# Fitting a minibinder to a response regulator receiver protein

The surface in question lies on a response regulator receiver protein from Chloroflexota, where one face of a helix meets a neighbouring strand and its loops. Our binder is a helical protein of 75 residues.

Target: MTNGKGGREVDRKRVILIGDRWETQMLAACALEGAGYDAITLFDKRRAVEAVKDIKPDLVLLDMDLPKLRSVQIVRSLRRDAATQNVPIIGIVSSGEEQAVAGRFNGLADVFPQPFDKRTLLRKVRKVLRDGRTERNGR

Starting binder: MSRLLKLAIKVGIGYYKETGDPEGFYRLVGQFAKENEDDEEFMKYLKIIKNSKDEEEKKKAVEKIIELYGEAAAQ

A model of the two together, with the target as the first chain:
Amino acid sequence: MTNGKGGREVDRKRVILIGDRWETQMLAACALEGAGYDAITLFDKRRAVEAVKDIKPDLVLLDMDLPKLRSVQIVRSLRRDAATQNVPIIGIVSSGEEQAVAGRFNGLADVFPQPFDKRTLLRKVRKVLRDGRTERNGR
Amino acid sequence: MSRLLKLAIKVGIGYYKETGDPEGFYRLVGQFAKENEDDEEFMKYLKIIKNSKDEEEKKKAVEKIIELYGEAAAQ
């Protein structure tokens, strides 16, 4: 319904969802697709950097409910590579860990807990994508 | 095919290609079977994935769904 309405642009923003919790992946993908985003799931975090470089998404949702060392390594690797260093990353954390993760990572655009409300997810995604892409509105 | 089922198949295909796990594929896709229950061929393969005790038979059924519906789900 909302996709392609008005006929302005057919260019869907791409969001890669990285995590091994299929319930979280499906819930987020459903919310994002319903809002007009192209949601791409990746379950094997070991392939995260390769996938981001290949897909060139507009945003990464990273499930950080794993040992923090793995999440740190993914974020650091993405920021180290010129092809991926500017892609915004939103971290999905366990409830109650939002402030601890946000305070320890400079590479995340935002953090929010799971379980999550679809409307909260979409609001944060829209804000992060707007902030990273607003330089085009001057044309 | 409904947008929810297309999404479930898209996610399920990605999951299966990464894991080779037909039960996980069913868990993702089977939730939306009602939205395509008039498709006898689709339901045939879903029933095999759900009910078979033979892992290879389950995998072949998943691969058949990917072959028949994967392109449409990627749209």

Every structure and every effect on binding here is computed by a model, not measured. Each candidate is made from the current lead and compared with it. We begin with the starting binder, which the model cannot place reliably on the target.

## 1. Binder positions 3, 7, 10 and 11

We put tryptophan in place of Arg3, phenylalanine in place of Leu7, arginine in place of Lys10 and tyrosine in place of Val11. Predicted affinity falls. Aromatic bulk on the first helix brings no dependable pose, so contacts cannot explain the decline.

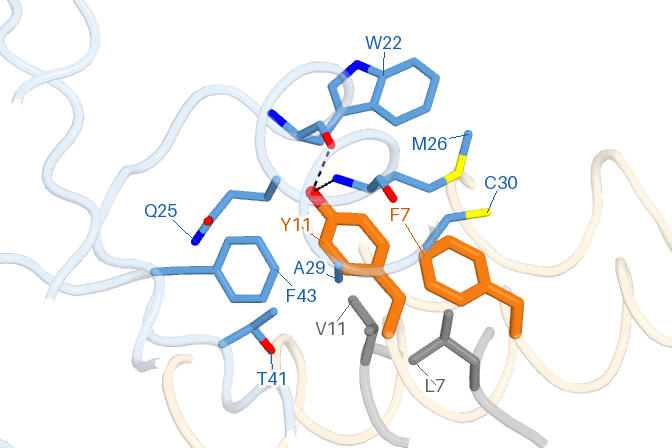
Tyrosine replacing Val11 and phenylalanine replacing Leu7 near target Met26, Cys30 and Phe43, with old side chains gray, new ones orange and target residues blue. Throughout, dashed lines are the polar contacts of just the one model drawn; a bond that most other predictions lack is treated as absent in the text.

## 2. Binder positions 10, 18 and 27

With tryptophan in place of Lys10, isoleucine in place of Glu18 and tyrosine in place of Arg27, the candidate underperforms in silico. Three charged residues become largely hydrophobic, yet the binder's placement stays uncertain.

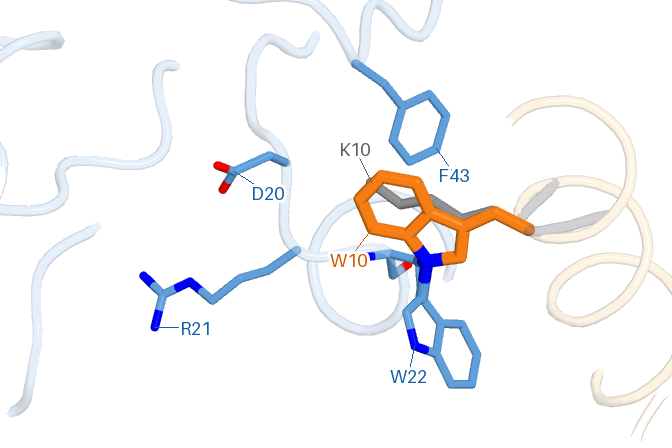
Tryptophan replacing Lys10, with the old binder laid onto the new pose beside target Arg21, Trp22 and Phe43.

## 3. Binder positions 10 and 31

Arginine in place of Lys10, with leucine in place of Gln31, is predicted to be neutral. Contacts do emerge: Arg10 forms a salt bridge with the target's Glu33, and Leu31 grazes its Trp22 and Met26. We nevertheless keep the starting binder.

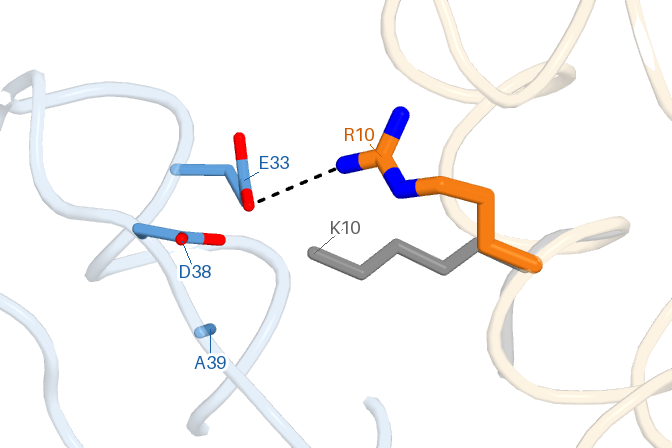
Arginine replacing Lys10, with target Glu33, Asp38 and Ala39.

## 4. Binder positions 14 and 18

Now we try serine in place of Gly14 and alanine in place of Glu18. Predicted affinity rises, and this becomes the current lead.

The binder now has a defined pose. Ser14 hydrogen-bonds to the target's Thr41, including its backbone, and rests against Thr41 and Phe43. Ala18 also lies against that phenylalanine. A small hydroxyl plausibly suits the strand, while a methyl group may suit the aromatic ring better than a carboxylate. The substitutions arrive together, so we cannot divide the credit.

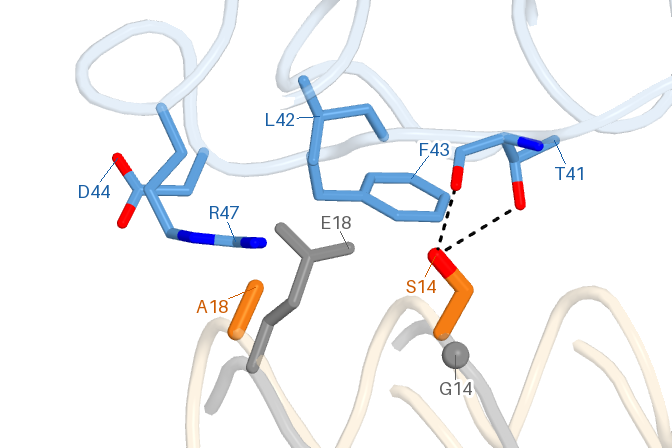
Serine replacing Gly14 and alanine replacing Glu18, with target Thr41, Phe43 and Asp44.

## 5. Binder positions 14, 15, 27 and 28

Take valine in place of Ser14, tryptophan in place of Tyr15, serine in place of Arg27 and methionine in place of Leu28. Predicted affinity drops sharply, and the pose becomes unreliable. Valine has no hydroxyl to offer the target's Thr41. The other three positions all touch the target's Trp22 in the lead, so disturbed packing there may contribute too.

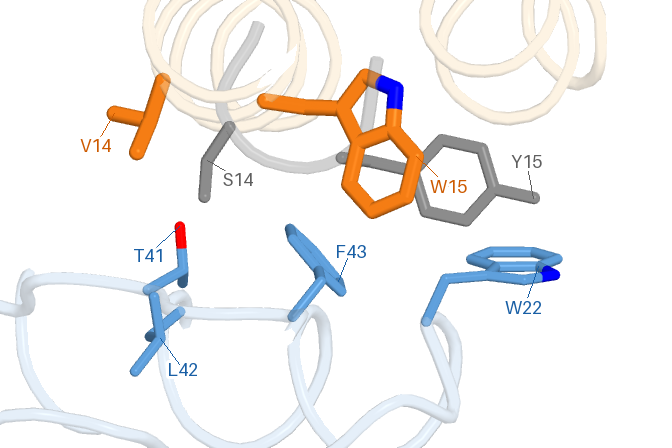
Valine replacing Ser14 and tryptophan replacing Tyr15, with target Trp22, Thr41 and Phe43.

## 6. Binder positions 11, 14, 18 and 71

This candidate carries alanine in place of Val11, glutamate in place of both Ser14 and Ala18, and aspartate in place of Glu71. It is predicted to be strongly deleterious, with no settled pose. In the lead, Val11 nestles among the target's Met26, Thr41 and Phe43, while Glu71 has no lasting contact. Shrinking the valine and bringing two charges toward Phe43 could both spoil the fit.

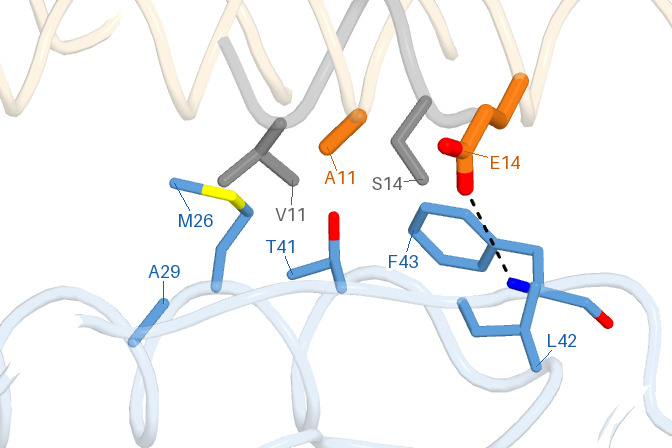
Alanine replacing Val11 and glutamate replacing Ser14, with target Met26, Thr41 and Phe43.

## 7. Binder positions 3, 4, 18 and 28

Next come histidine in place of Arg3, arginine in place of Leu4, valine in place of Ala18 and alanine in place of Leu28. Predicted affinity decreases greatly, and the placement turns doubtful. Arg3 and Leu4 only brush the target, making the other sites likelier causes. Valine may crowd the target's Phe43, and alanine lacks leucine's reach toward its Trp22 and Met26.

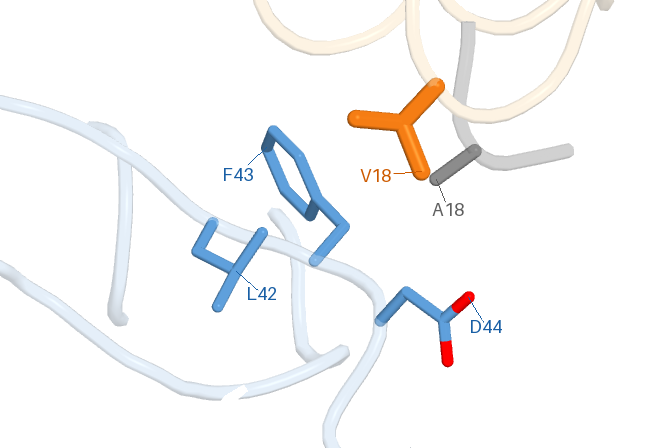
Valine replacing Ala18, with target Leu42, Phe43 and Asp44.

## 8. Binder positions 10, 27 and 32

With tyrosine in place of Lys10, methionine in place of Arg27 and proline in place of Phe32, the candidate underperforms badly in silico. No trustworthy pose remains. The lead's Lys10 forms salt bridges with the target's Glu33 and Asp38 and hydrogen-bonds to its Ala39 backbone; tyrosine cannot supply that charge. Proline removes a ring from the target's Met26 and may also distort the binder's second helix.

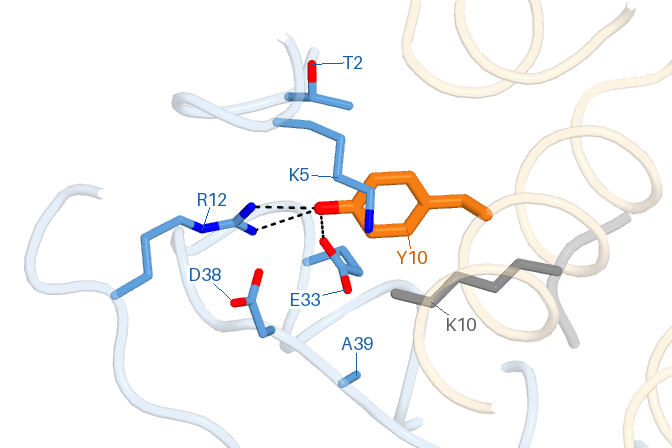
Tyrosine replacing Lys10, with target Glu33, Asp38 and Ala39.

## 9. Binder positions 15, 28 and 32

We put phenylalanine in place of Tyr15, lysine in place of Leu28 and threonine in place of Phe32. Predicted affinity falls steeply, and the model no longer places the binder securely. The original residues together cover the target's Trp22, Met26 and Phe43. A charge and a small polar group probably suit that greasy surface poorly, though the lost tyrosine hydroxyl may matter too.

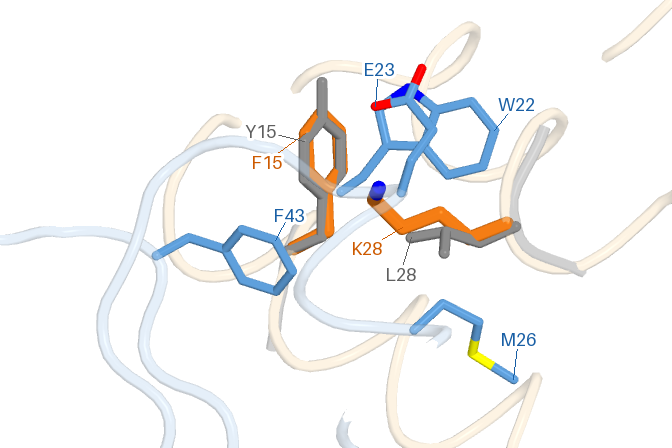
Lysine replacing Leu28 and phenylalanine replacing Tyr15, laid onto the earlier design's pose beside target Trp22, Met26 and Phe43.

## 10. Binder positions 3, 8 and 11

Tyrosine in place of both Arg3 and Ala8, with threonine in place of Val11, is predicted to be highly deleterious. The pose is again uncertain. Ala8 just reaches the target's Met26, so a ring there may not fit. Threonine keeps valine's shape but puts a hydroxyl into a largely nonpolar contact.

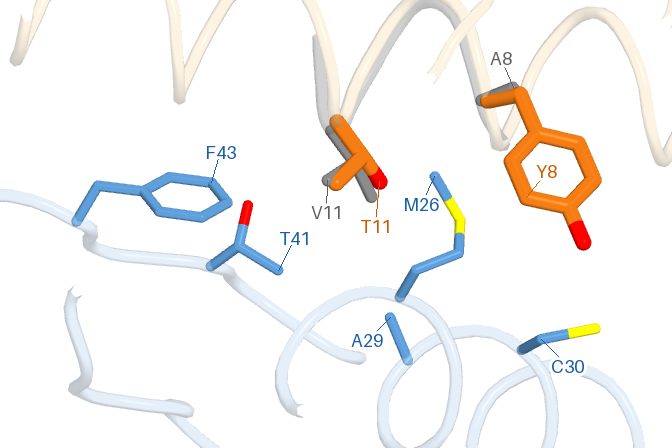
Threonine replacing Val11 and tyrosine replacing Ala8, with target Met26, Thr41 and Phe43.

## 11. Binder positions 3, 4, 7 and 18

Here we have histidine in place of Arg3 and isoleucine in place of each of Leu4, Leu7 and Ala18. Predicted affinity decreases sharply, leaving no reliable pose. The lead's Leu7 lies across the target's Met26, Ala29, Cys30 and Glu33. Isoleucine is just as greasy but branches nearer the backbone, so shape may be the problem, here or beside the target's Phe43.

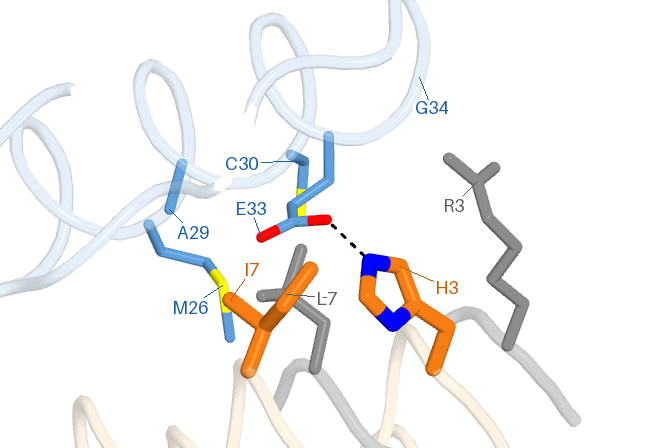
Isoleucine replacing Leu7 and histidine replacing Arg3, with target Met26, Ala29, Cys30 and Glu33.

## 12. Binder positions 27 and 31

With glutamine in place of Arg27 and leucine in place of Gln31, predicted affinity is essentially unchanged. Glutamine leans on the target's Trp22 as arginine does, and Leu31 turns a glancing touch of that ring into fuller contact. The current lead stays.

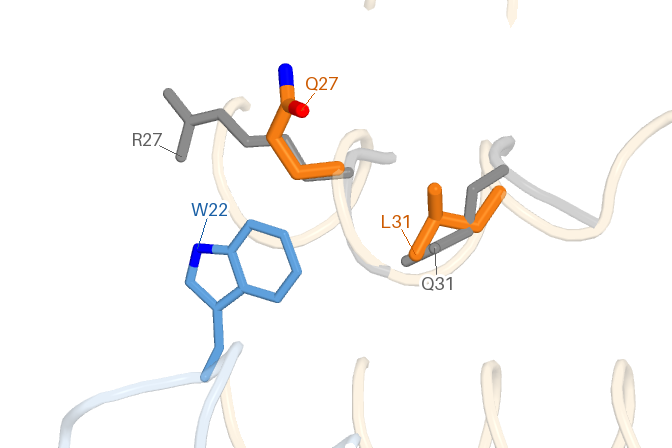
Glutamine replacing Arg27 and leucine replacing Gln31, with target Trp22.

## 13. Binder positions 3 and 28

Consider leucine in place of Arg3 and proline in place of Leu28. This candidate underperforms in silico. Position 3 gives up its faint contacts, and Pro28 keeps the target's Trp22 but loses Met26. Elsewhere, the binder's Leu7, Lys10 and Val11 lose the target's Ala29, Asp38 and Thr41, respectively. A proline in the second helix may be shifting how the first one sits.

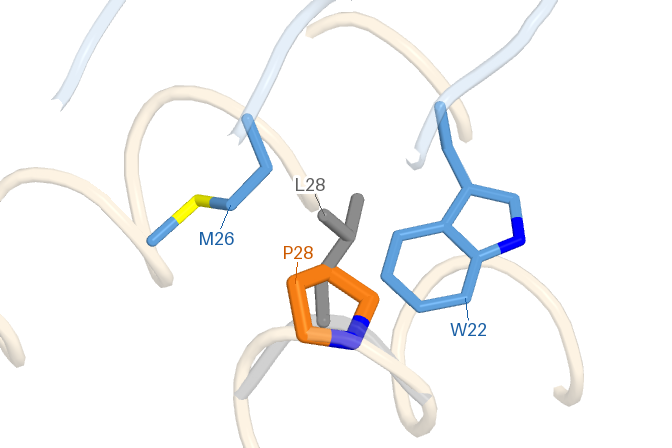
Proline replacing Leu28, with target Trp22 and Met26.

## 14. Binder positions 17, 27 and 32

We now combine glutamate in place of Lys17, glutamine in place of Arg27 and tyrosine in place of Phe32. Predicted affinity increases greatly, and all three are carried into the current lead.

The contacts do not explain this gain. Position 17 has no lasting target contact, position 27 still meets the target's Trp22, and Tyr32 covers its Met26 as phenylalanine does. Gln27 also appears in neutral candidate 12, which hints at the other two substitutions without isolating either.

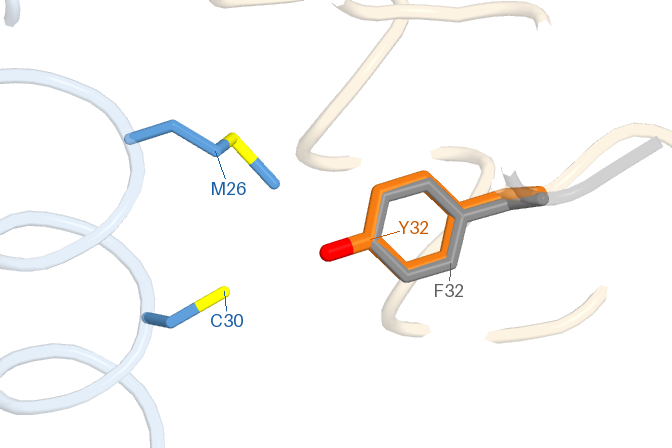
Tyrosine replacing Phe32, with target Met26 and Cys30.

## 15. Binder positions 7, 15, 28 and 32

With arginine in place of Leu7, leucine in place of Tyr15, methionine in place of Leu28 and lysine in place of Tyr32, predicted affinity plunges. The binder moves to a different surface. Arg7 pairs with the target's Glu97 and the backbone of its Leu66, Leu15 and Met28 settle near its Ala100, and Lys32 finds no stable partner. These contacts apparently cannot make up for the abandoned hydrophobic patch.

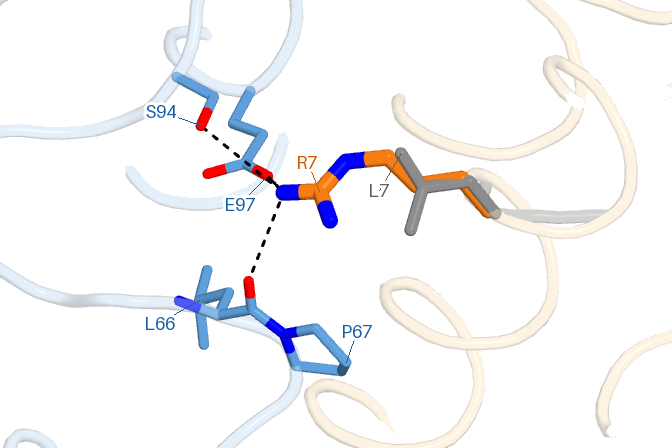
Arginine replacing Leu7, with the old binder laid onto the new pose beside target Leu66 and Glu97.

## 16. Binder positions 7 and 18

Phenylalanine in place of Leu7, with valine in place of Ala18, is predicted to be severely deleterious. The defined pose disappears. In the lead, Leu7 fits against the target helix, and Ala18 against the target's Phe43 and Asp44. Both substitutions add bulk, suggesting that at least one site has little spare room.

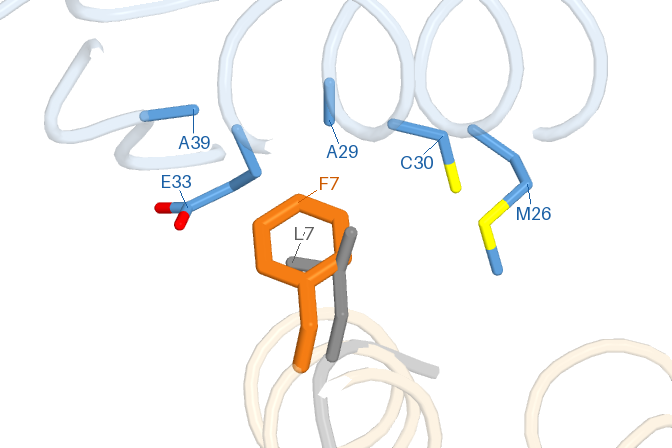
Phenylalanine replacing Leu7, with target Met26, Ala29, Cys30 and Glu33.

## 17. Binder positions 26, 31, 49 and 72

We put glutamine in place of Tyr26, leucine in place of Gln31, valine in place of Ile49 and glutamate in place of Ala72. The candidate outperforms the current lead in silico and replaces it. Of these, only Leu31 consistently touches the target, pressing on Trp22 where glutamine merely skims it. Since Leu31 also appears in two neutral candidates, that contact alone may not account for the gain.

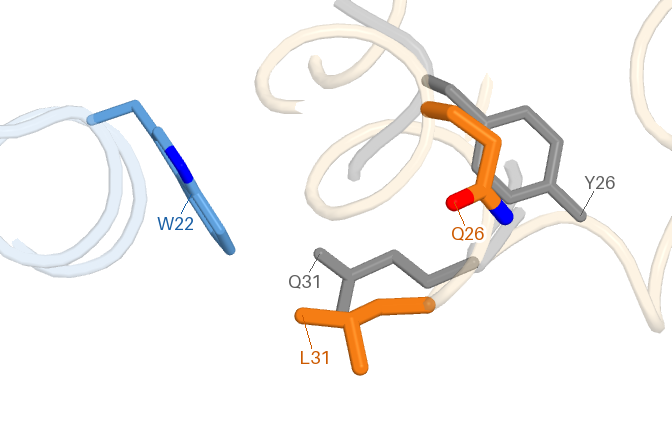
Leucine replacing Gln31 and glutamine replacing Tyr26, with target Trp22.

## What this target wants from a binder

The best design combines candidates 4, 14 and 17. It far outperforms the starting binder in silico, and its interface is modelled with confidence.

Final binder: MSRLLKLAIKVGISYYEATGDPEGFQQLVGLYAKENEDDEEFMKYLKIVKNSKDEEEKKKAVEKIIELYGEEAAQ

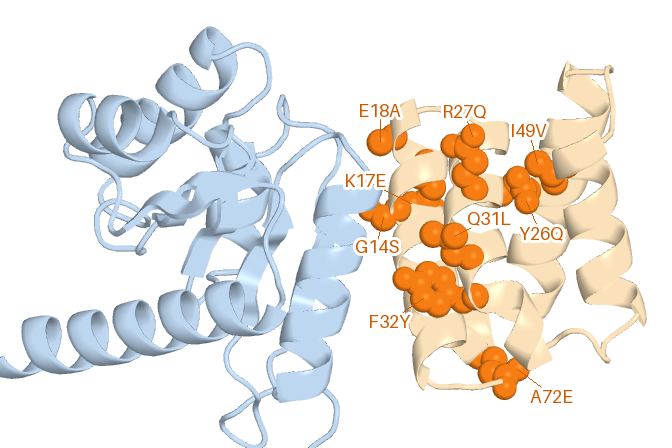
The final complex, with the target pale blue, the binder pale orange and side chains that differ from the start as orange spheres.

The predictions favor two helices covering the target's Trp22, Met26 and Phe43. On the binder's first helix, they favor leucine at 7 along the target helix, valine at 11 between Met26 and Phe43, and tyrosine at 15 between Trp22 and Phe43. Small residues complete that face: alanine at 8 and 18, and serine at 14 to hydrogen-bond with the target's Thr41.

On the second helix, they favor Gln27, Leu28 and Leu31 around the target's Trp22, with Leu28 and Tyr32 against its Met26. The binder's Lys10 is retained, although its salt bridges are not among the final design's main contacts.

These preferences are inferred from grouped substitutions. With that caution, the predictions argue against extra bulk or altered branching at binder positions 7, 8 and 18, against changing Val11 or Ser14, and against proline or lysine at 28 and 32.